The site on this bacterial HxlR-like helix-turn-helix protein poses a mixed chemical problem. Greasy helical surfaces lie beside charged side chains and loops with exposed backbone, so a binder must cover the former while finding polar partners for the latter.

The target: MAVGKKDTAPHVGKGHKMAEKKEKGVSCPVETTLAVMAGRWKILIIHQLVDGPKRFNQLQRELGAITHRTLTQQLREMEEDGLVIRTDYSEIPPRVDYTLSPRGMTLKPILIAMEEWAYQHGGYVKK

The starting design, a 78-residue minibinder and our first lead: DEDDDDDDYDDDDDDDPDSEEDEALEKEFNKQYDEALSEFKEELEEAGGDGEAVLMILANFYFALLAIVKEVKAKKKS

The two are predicted to dock like this:
């Protein structure tokens, strides 16, 4: 698959440039994984959830720039994709947590591998 | 202090409308994200499927996104 012509815009109604219409739905397994991770906010949400559960307002504060509407939409999409679990504890006052599903958590080693590669070869400094 | 409440529950459809500041910050993130994404796509095209290059390009993109969040977050006034 020719990566250089790929306009891998998010599919959720975001305008994007698809320079070449080839095999968008038929990509190598690595590219499929990247598409899940490369959604505008989705990789950032995964980053926030790898260390444990978060409430909606915690996520919004941590992401800083995301509107409530956009975060709501992203979390719903990630639930549909099987990456995030929304747990309603049915308490008073209500308590809802978001966590990575077991499938979503499988992305954690991938994030670690990217960090390790960047620290070893990319000139980044671990903080 | 007024945003310390960690007992906030998720009501996905509720809430105060997003403020003009919230929308402006999101627009700024989107602009910087789109620039980073454009660079990412160009680099992926050049990599031609080389796995080591792809990992580097993905790592660079990931860290660029984290940096954008940090920068835009710092502009937010409480």
């Amino acid at each position: 698959m020719a990566v250089g012509k790929k306009d891998t815009a998010p599919h959720v109604g975001k305008g994007h440039k698809m320079a070449e219409k080839k095999e968008k739905g038929v990509s190598c397994p690595v590219e499929t994984t990247l598409a899940v991770m490369a959604g505008r906010w989705k990789i950032l949400i995964i980053h926030q959830l790898v260390d444990g559960p978060k409430r909606f307002n915690q996520l919004q504060r941590e992401l800083g720039a995301i509107t409530h509407r956009t975060l709501t939409q992203q979390l719903r999409e990630m639930e549909e994709d099987g990456l995030v679990i929304r747990t309603d504890y049915s308490e008073i006052p209500p308590r809802v947590d978001y966590t990575l599903s077991p499938r979503g958590m499988t992305l954690k080693p991938i994030l670690i591998a990217m960090e390790e590669w960047a620290y070893q070869h990319g000139g980044y400094v671990k903080k | 202090d007024e945003d310390d409440d960690d007992d906030d529950y998720d009501d996905d459809d509720d809430d105060d409308p997003d403020s003009e500041e919230d929308e402006a910050l999101e627009k700024e993130f989107n602009k910087q994200y789109d620039e980073a994404l454009s660079e990412f796509k160009e680099e992926l095209e050049e990599a031609g499927g080389d796995g080591e290059a792809v990992l580097m390009i993905l790592a660079n993109f990931y860290f660029a996104l984290l940096a954008i969040v940090k920068e835009v977050k710092a502009k937010k006034k409480s």

All structures and binding changes here are computed, and none is measured. Mutations are always in the binder, and each variant is compared with the current lead.

## Tyr9 and Phe29

Tyr9, in the first helix, grazes target Pro94, while Phe29, in the second, rests on target Arg40, Trp41 and Leu44. How do Y9R and F29L change affinity? They probably lower it sharply. No reliable pose emerges, so losing an aromatic ring at either position could be responsible.

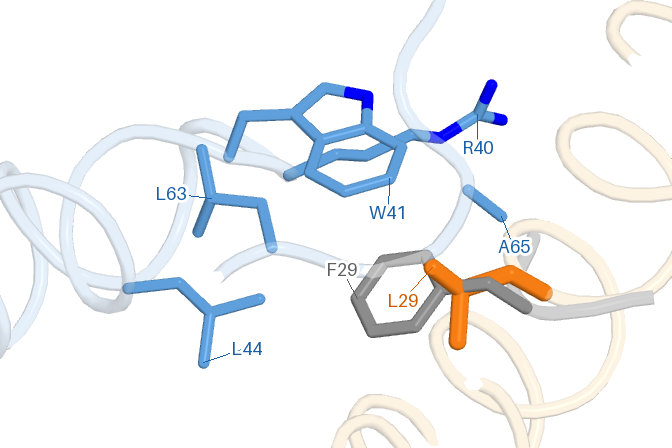
F29L near target Arg40, Trp41 and Leu44, with the old side chain gray, the new orange and target residues blue. The close-ups each come from a single predicted structure, whose polar contacts are dashed; the text follows the consensus of the predictions, so the two can differ.

## Tyr33 and Leu44

In the second helix, Tyr33 hydrogen-bonds to the backbone of target Ala38 and lies against Arg40; the binder's Leu44 has no steady partner. Would binding be better or worse after Y33W and L44F? Worse, the prediction says. Tryptophan touches target Arg40 and Ile43, phenylalanine reaches Glu31, and the pose shifts. The added packing may not repay the lost hydrogen bond.

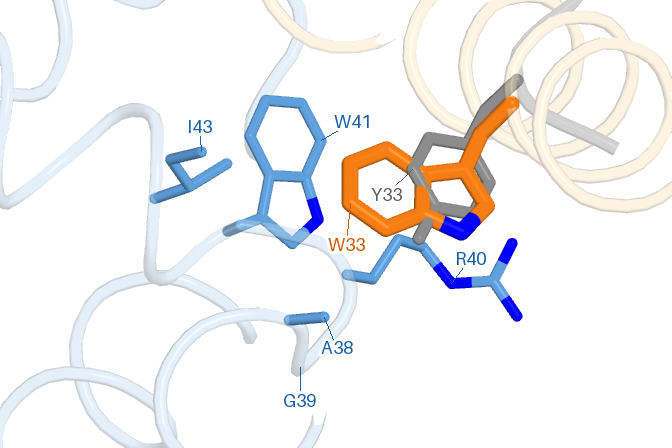
Y33W near target Ala38, Arg40 and Ile43.

## Asp6 and Lys73

Asp6 and Lys73, in the first and third helices, form salt bridges with target Arg61 and Glu62 respectively. Suppose we swap in D6P and K73R. An upgrade? More of a wash, as modelled. Proline loses contact, while arginine bonds to the backbone of target Glu62 and touches Gly64. Either both bridges are dispensable or the changes cancel.

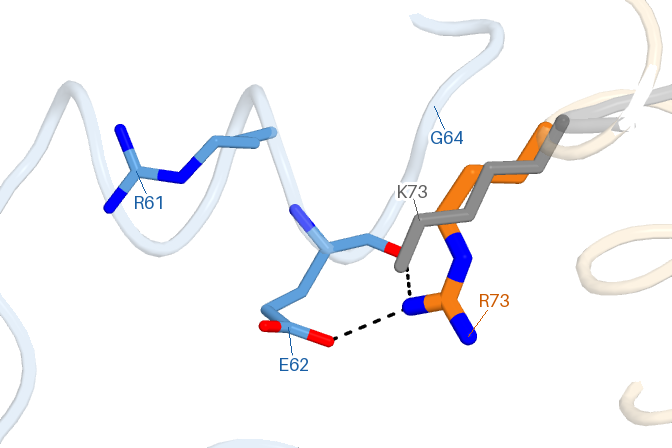
K73R near target Glu62 and Gly64.

## Asp15 and Glu26

Loop residue Asp15 has no steady partner, whereas Glu26, in the second helix, hydrogen-bonds to target Ala65, Thr67 and Thr70. Is complex formation favoured by D15E and E26K? It is predicted to be strongly disfavoured, with no trustworthy pose. Suspicion falls on lysine, which cannot accept hydrogen bonds as a carboxylate does.

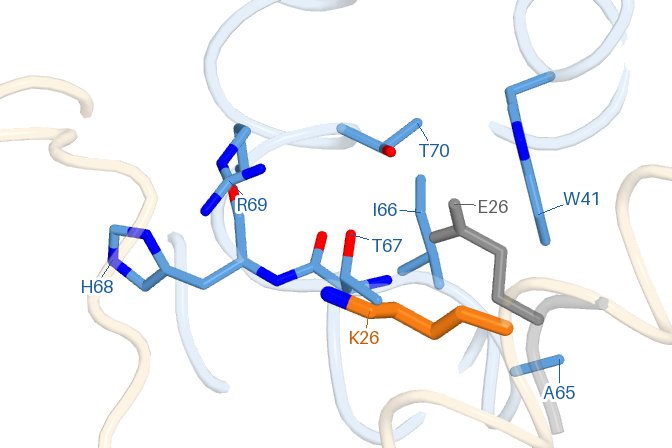
E26K near target Ala65, Thr67 and Thr70, with the variant laid onto the earlier design's pose.

## Asp18 and Tyr33

Loop residue Asp18 bonds to the backbone of target His68 and Arg69, and Tyr33 lies against target Arg40. What do D18P and Y33R do to affinity? They probably lower it greatly, and the complex cannot be placed with confidence. Plausibly, proline removes a polar anchor while arginine confronts a like charge.

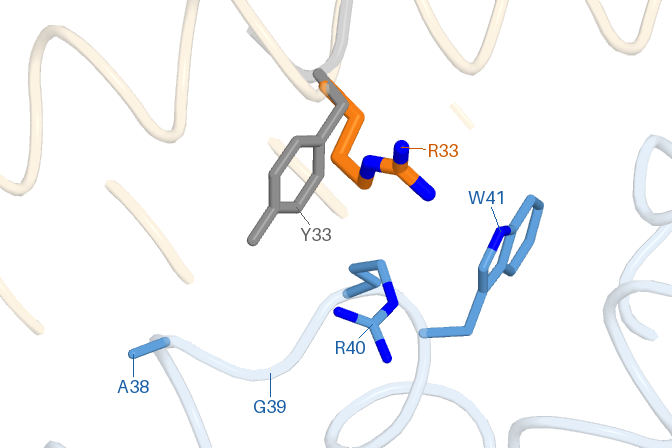
Y33R near target Ala38 and Arg40.

## Asp34 and Phe63

Asp34, in the second helix, pairs with target Arg40; Phe63, in the third, sits on target Glu115, Ala118 and Tyr124. Better or worse binding after D34S and F63Y? Worse, by computation. The pose moves, serine loses contact, and tyrosine merely keeps the same neighbours. The missing salt bridge is the likelier cost.

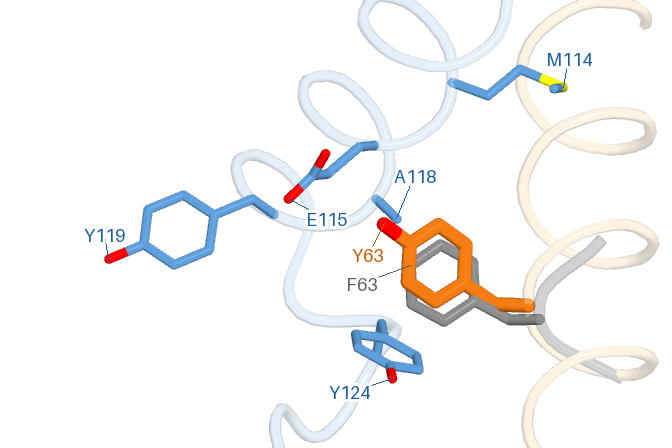
F63Y near target Glu115, Ala118 and Tyr124.

## Tyr33 and Leu66

Tyr33 offers its hydroxyl to the target backbone, and Leu66, in the third helix, touches target His47. Would Y33F with L66M be an upgrade? No, a predicted downgrade. Both keep their packing, but the hydrogen bond goes, and binder Lys73 loses its salt bridge as Glu23 gains one. Every Tyr33 replacement so far has fared worse, hinting that the hydroxyl matters, though none came alone.

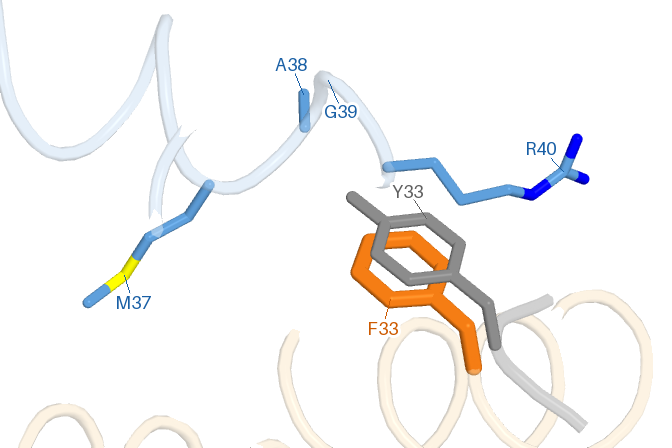
Y33F near target Ala38 and Arg40.

## Val69 and Lys73

Val69, in the third helix, touches target Leu44 and Leu63, a turn away from Lys73's bridge to target Glu62. Do V69M and K73R favour the complex? They do in the model, and this variant becomes the current lead. Methionine meets the same leucines, arginine again takes target Glu62's backbone and Gly64, and binder Glu23 pairs with target Arg69. Since K73R changed little alongside D6P, methionine filling the greasy patch better is a reasonable guess.

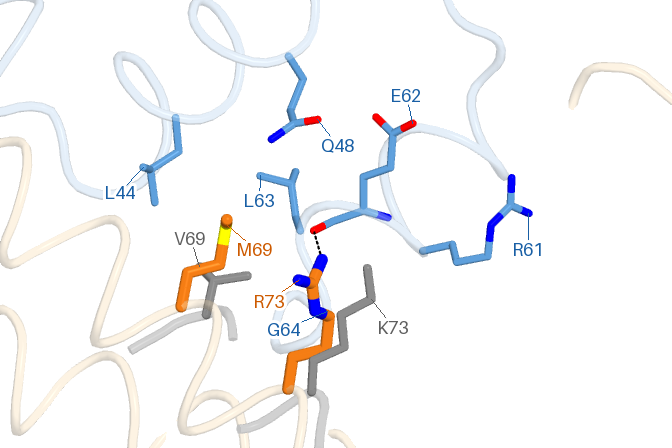
V69M and K73R near target Leu44, Glu62, Leu63 and Gly64.

## Asp10 and Asp18

In the binder's loop, Asp10 touches target Val96 and Asp18 holds the backbone of target His68 and Arg69. How does affinity respond to D10A and D18P? It probably falls. Neither replacement keeps a steady contact, presumably leaving the loop poorly tethered.

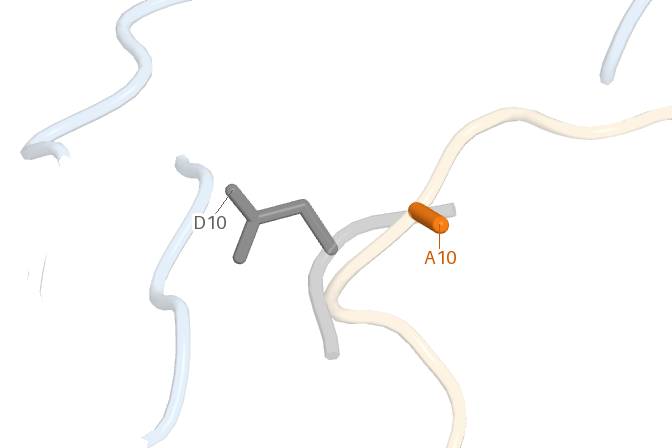
D10A, with the old binder laid onto the new pose and no target residue close enough to draw.

## Leu55 and Lys76

Leu55, in the third helix, only brushes target Met114, as Lys76 in the tail does target Gly64. Would the binder do better or worse with L55F and K76R? Better, it is predicted, and both join the current lead. In a shifted pose, phenylalanine covers target Ala113, Met114 and Trp117, while arginine bonds to Gly64's backbone. Either firmer contact could explain the gain.

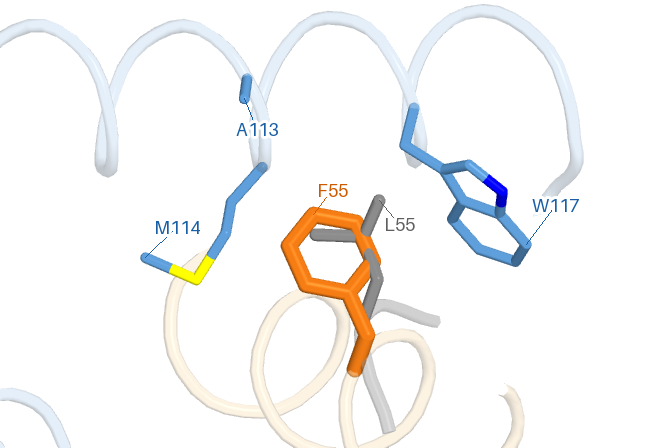
L55F near target Ala113, Met114 and Trp117.

## Glu26 and Leu58

Glu26 bonds to target Ala65, Thr67 and Thr70, and Leu58, in the third helix, touches target Leu34. Suppose we try E26A and L58M. Is that an upgrade? No, a computed downgrade. Methionine spreads over target Val30, Thr33, Leu34, Met37 and Met114, but alanine only skims Ala65, the pose shifts, and binder Asp18 lets go of target Thr67 and His68. The polar losses seem to outweigh the packing.

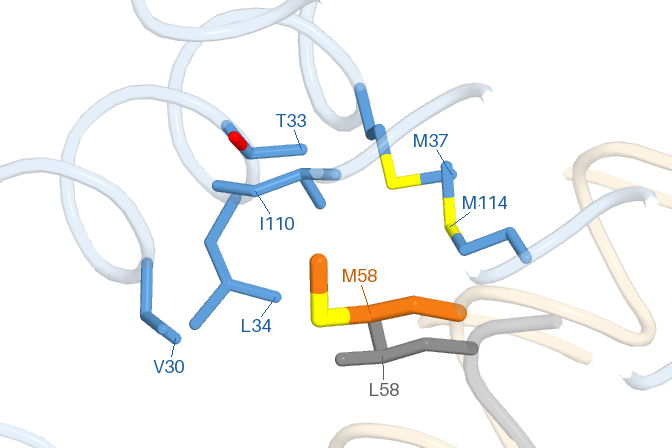
L58M near target Val30, Thr33, Leu34, Met37 and Met114.

## Glu26 and Phe29

A turn beyond Glu26 and its threonine partners, Phe29 now lies on target Trp41, Leu44 and Ala65. Is the complex favoured or disfavoured by E26F and F29Y? Heavily disfavoured, in the prediction. Tyrosine gains a bond to target Arg40's backbone, but phenylalanine only leans on Trp41 and Thr67. The pose moves and binder Asp18 again loses contacts, suggesting that a ring cannot replace the carboxylate.

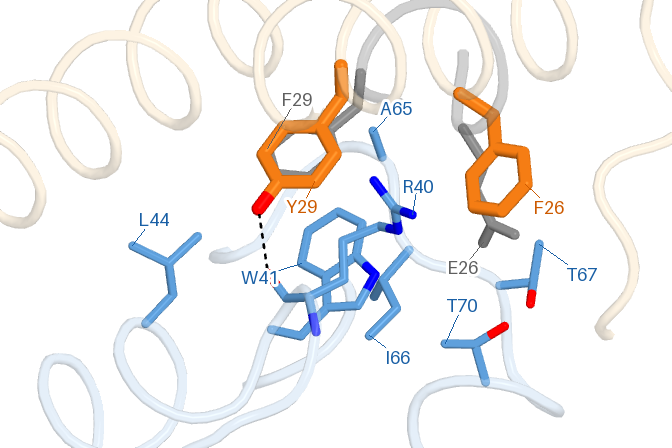
E26F and F29Y near target Arg40, Trp41, Thr67 and Thr70.

## Asp22 and Glu23

Early in the second helix, both acids graze target Thr67, and Asp22 also brushes Ala65. How do D22L and E23D change affinity? They probably leave it about the same. The pose shifts, leucine settles on target Ala65, Ile66 and Thr67, and aspartate stays marginal. The contacts do not explain why the extra packing brings no gain.

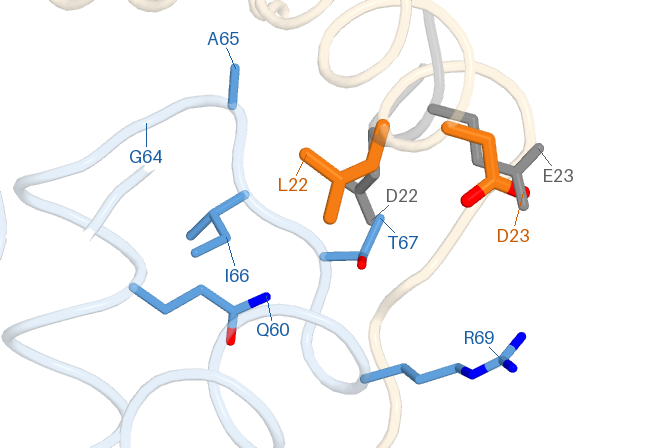
D22L and E23D near target Ala65, Ile66 and Thr67.

## Phe29 and Leu58

Phe29 still rests on target Trp41, Leu44 and Ala65, and Leu58 on target Leu34. Better or worse after F29Y and L58M? Better, as modelled, and both enter the current lead. Tyrosine bonds to target Arg40's backbone while keeping Trp41 and Leu44; methionine spans Thr33, Leu34 and Met37. Each previously lost ground alongside a Glu26 mutation, which points to Glu26 as the cause of those setbacks.

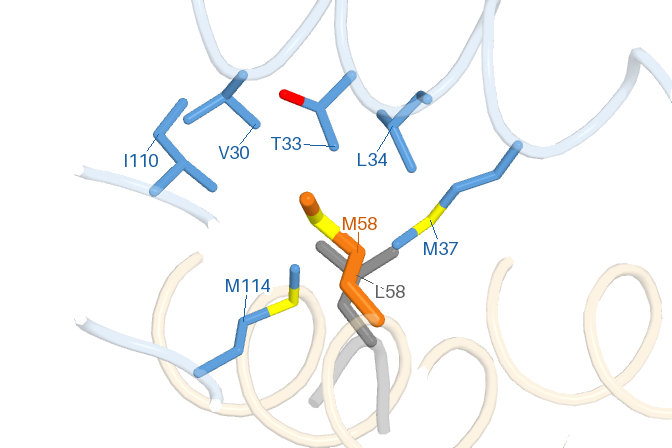
L58M near target Thr33, Leu34 and Met37.

## Asp6 and Leu37

Asp6 now lacks a steady partner, and Leu37, in the second helix, touches target Ala38. Would swapping in D6N and L37M be an upgrade? No, a predicted wash. Asparagine skims target Asn57 and methionine keeps Ala38, so the swaps look roughly equivalent.

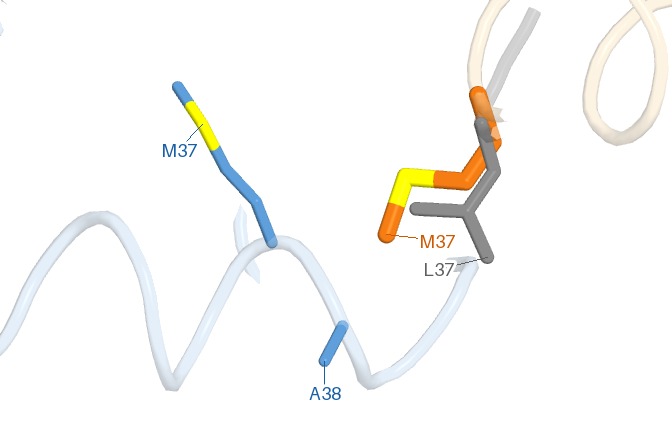
L37M near target Met37 and Ala38.

## Phe40 and Met69

Phe40, in the second helix, touches target Leu34, and Met69 lies on target Leu44 and Leu63. Do F40I and M69F favour complex formation? They are predicted to disfavour it severely. Isoleucine loses contact; phenylalanine keeps both leucines, but binder Leu66 leaves target Leu44, and binder Asn30 and Tyr33 lose hydrogen bonds to target Arg40. A rigid ring may fit poorly here, or Phe40 may be missed.

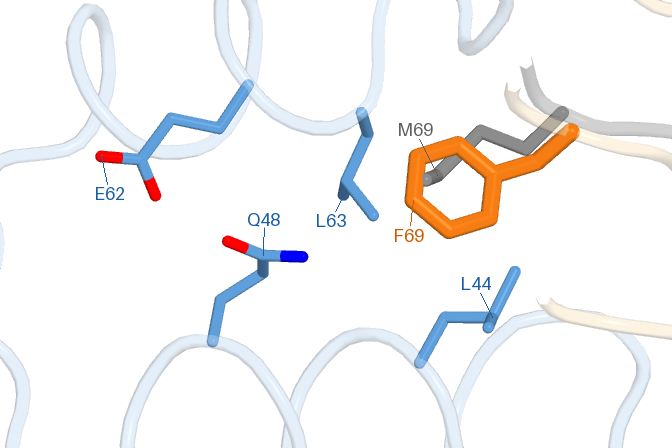
M69F near target Leu44 and Leu63.

## Asp18 and Glu26

Asp18 now adds a salt bridge with target Arg69 to its backbone bonds, and Glu26 still holds target Thr67 and Thr70. What happens to affinity with D18P and E26N? It probably drops steeply. Proline loses contact, asparagine bonds only to target Ala65's backbone, and binder Glu23 releases target Arg69. Removing both acids apparently unfastens this polar stretch.

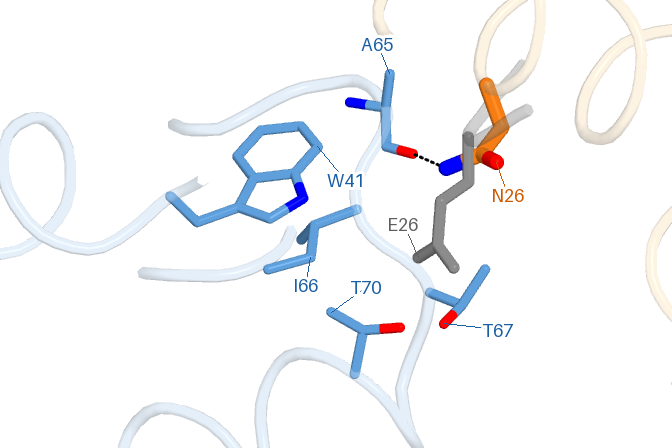
E26N near target Ala65, Thr67 and Thr70.

## What the target wants

The best design carries F29Y, L55F, L58M, V69M, K73R and K76R. Its interface is confidently modelled, and it is predicted to bind far better than the start.

Its sequence: DEDDDDDDYDDDDDDDPDSEEDEALEKEYNKQYDEALSEFKEELEEAGGDGEAVFMIMANFYFALLAIMKEVRAKRKS

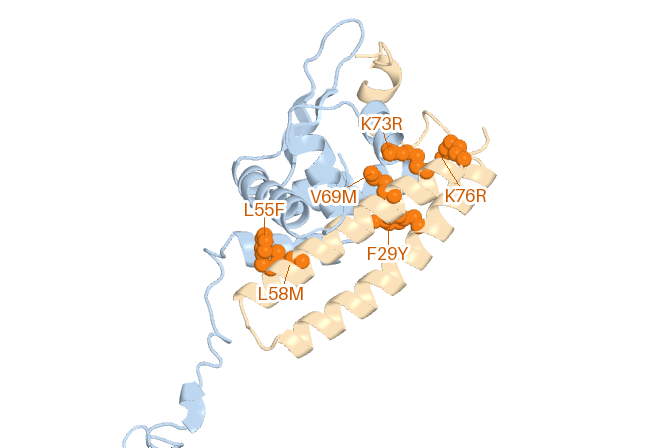
The final complex, target pale blue and binder pale orange, with side chains that differ from the start as orange spheres.

The predictions favour keeping binder Asp18 and Glu26 against the target stretch from Ala65 to Thr70. Around target Arg40, they favour tyrosines at binder positions 29 and 33 to reach the backbone, with Asn30 and Asp34 meeting the arginine.

On the greasy surfaces, they favour binder Phe55 at target Met114 and Trp117, Met58 and Phe40 at target Leu34, and flexible Met69 at target Leu44 and Leu63. Binder Tyr62 and Phe63 extend the packing, while Arg73 and Arg76 suit the backbone of target Glu62 and Gly64. Binder positions 6, 22, 23 and 37 appear tolerant.

Mutations came in pairs, so individual credit remains an inference. Still, the predictions argue against proline at 18, replacing Glu26, Tyr33 or Asp34, and combining a smaller residue at 40 with a ring at 69. Extra hydrophobic contact looks most useful when the polar anchors stay in place.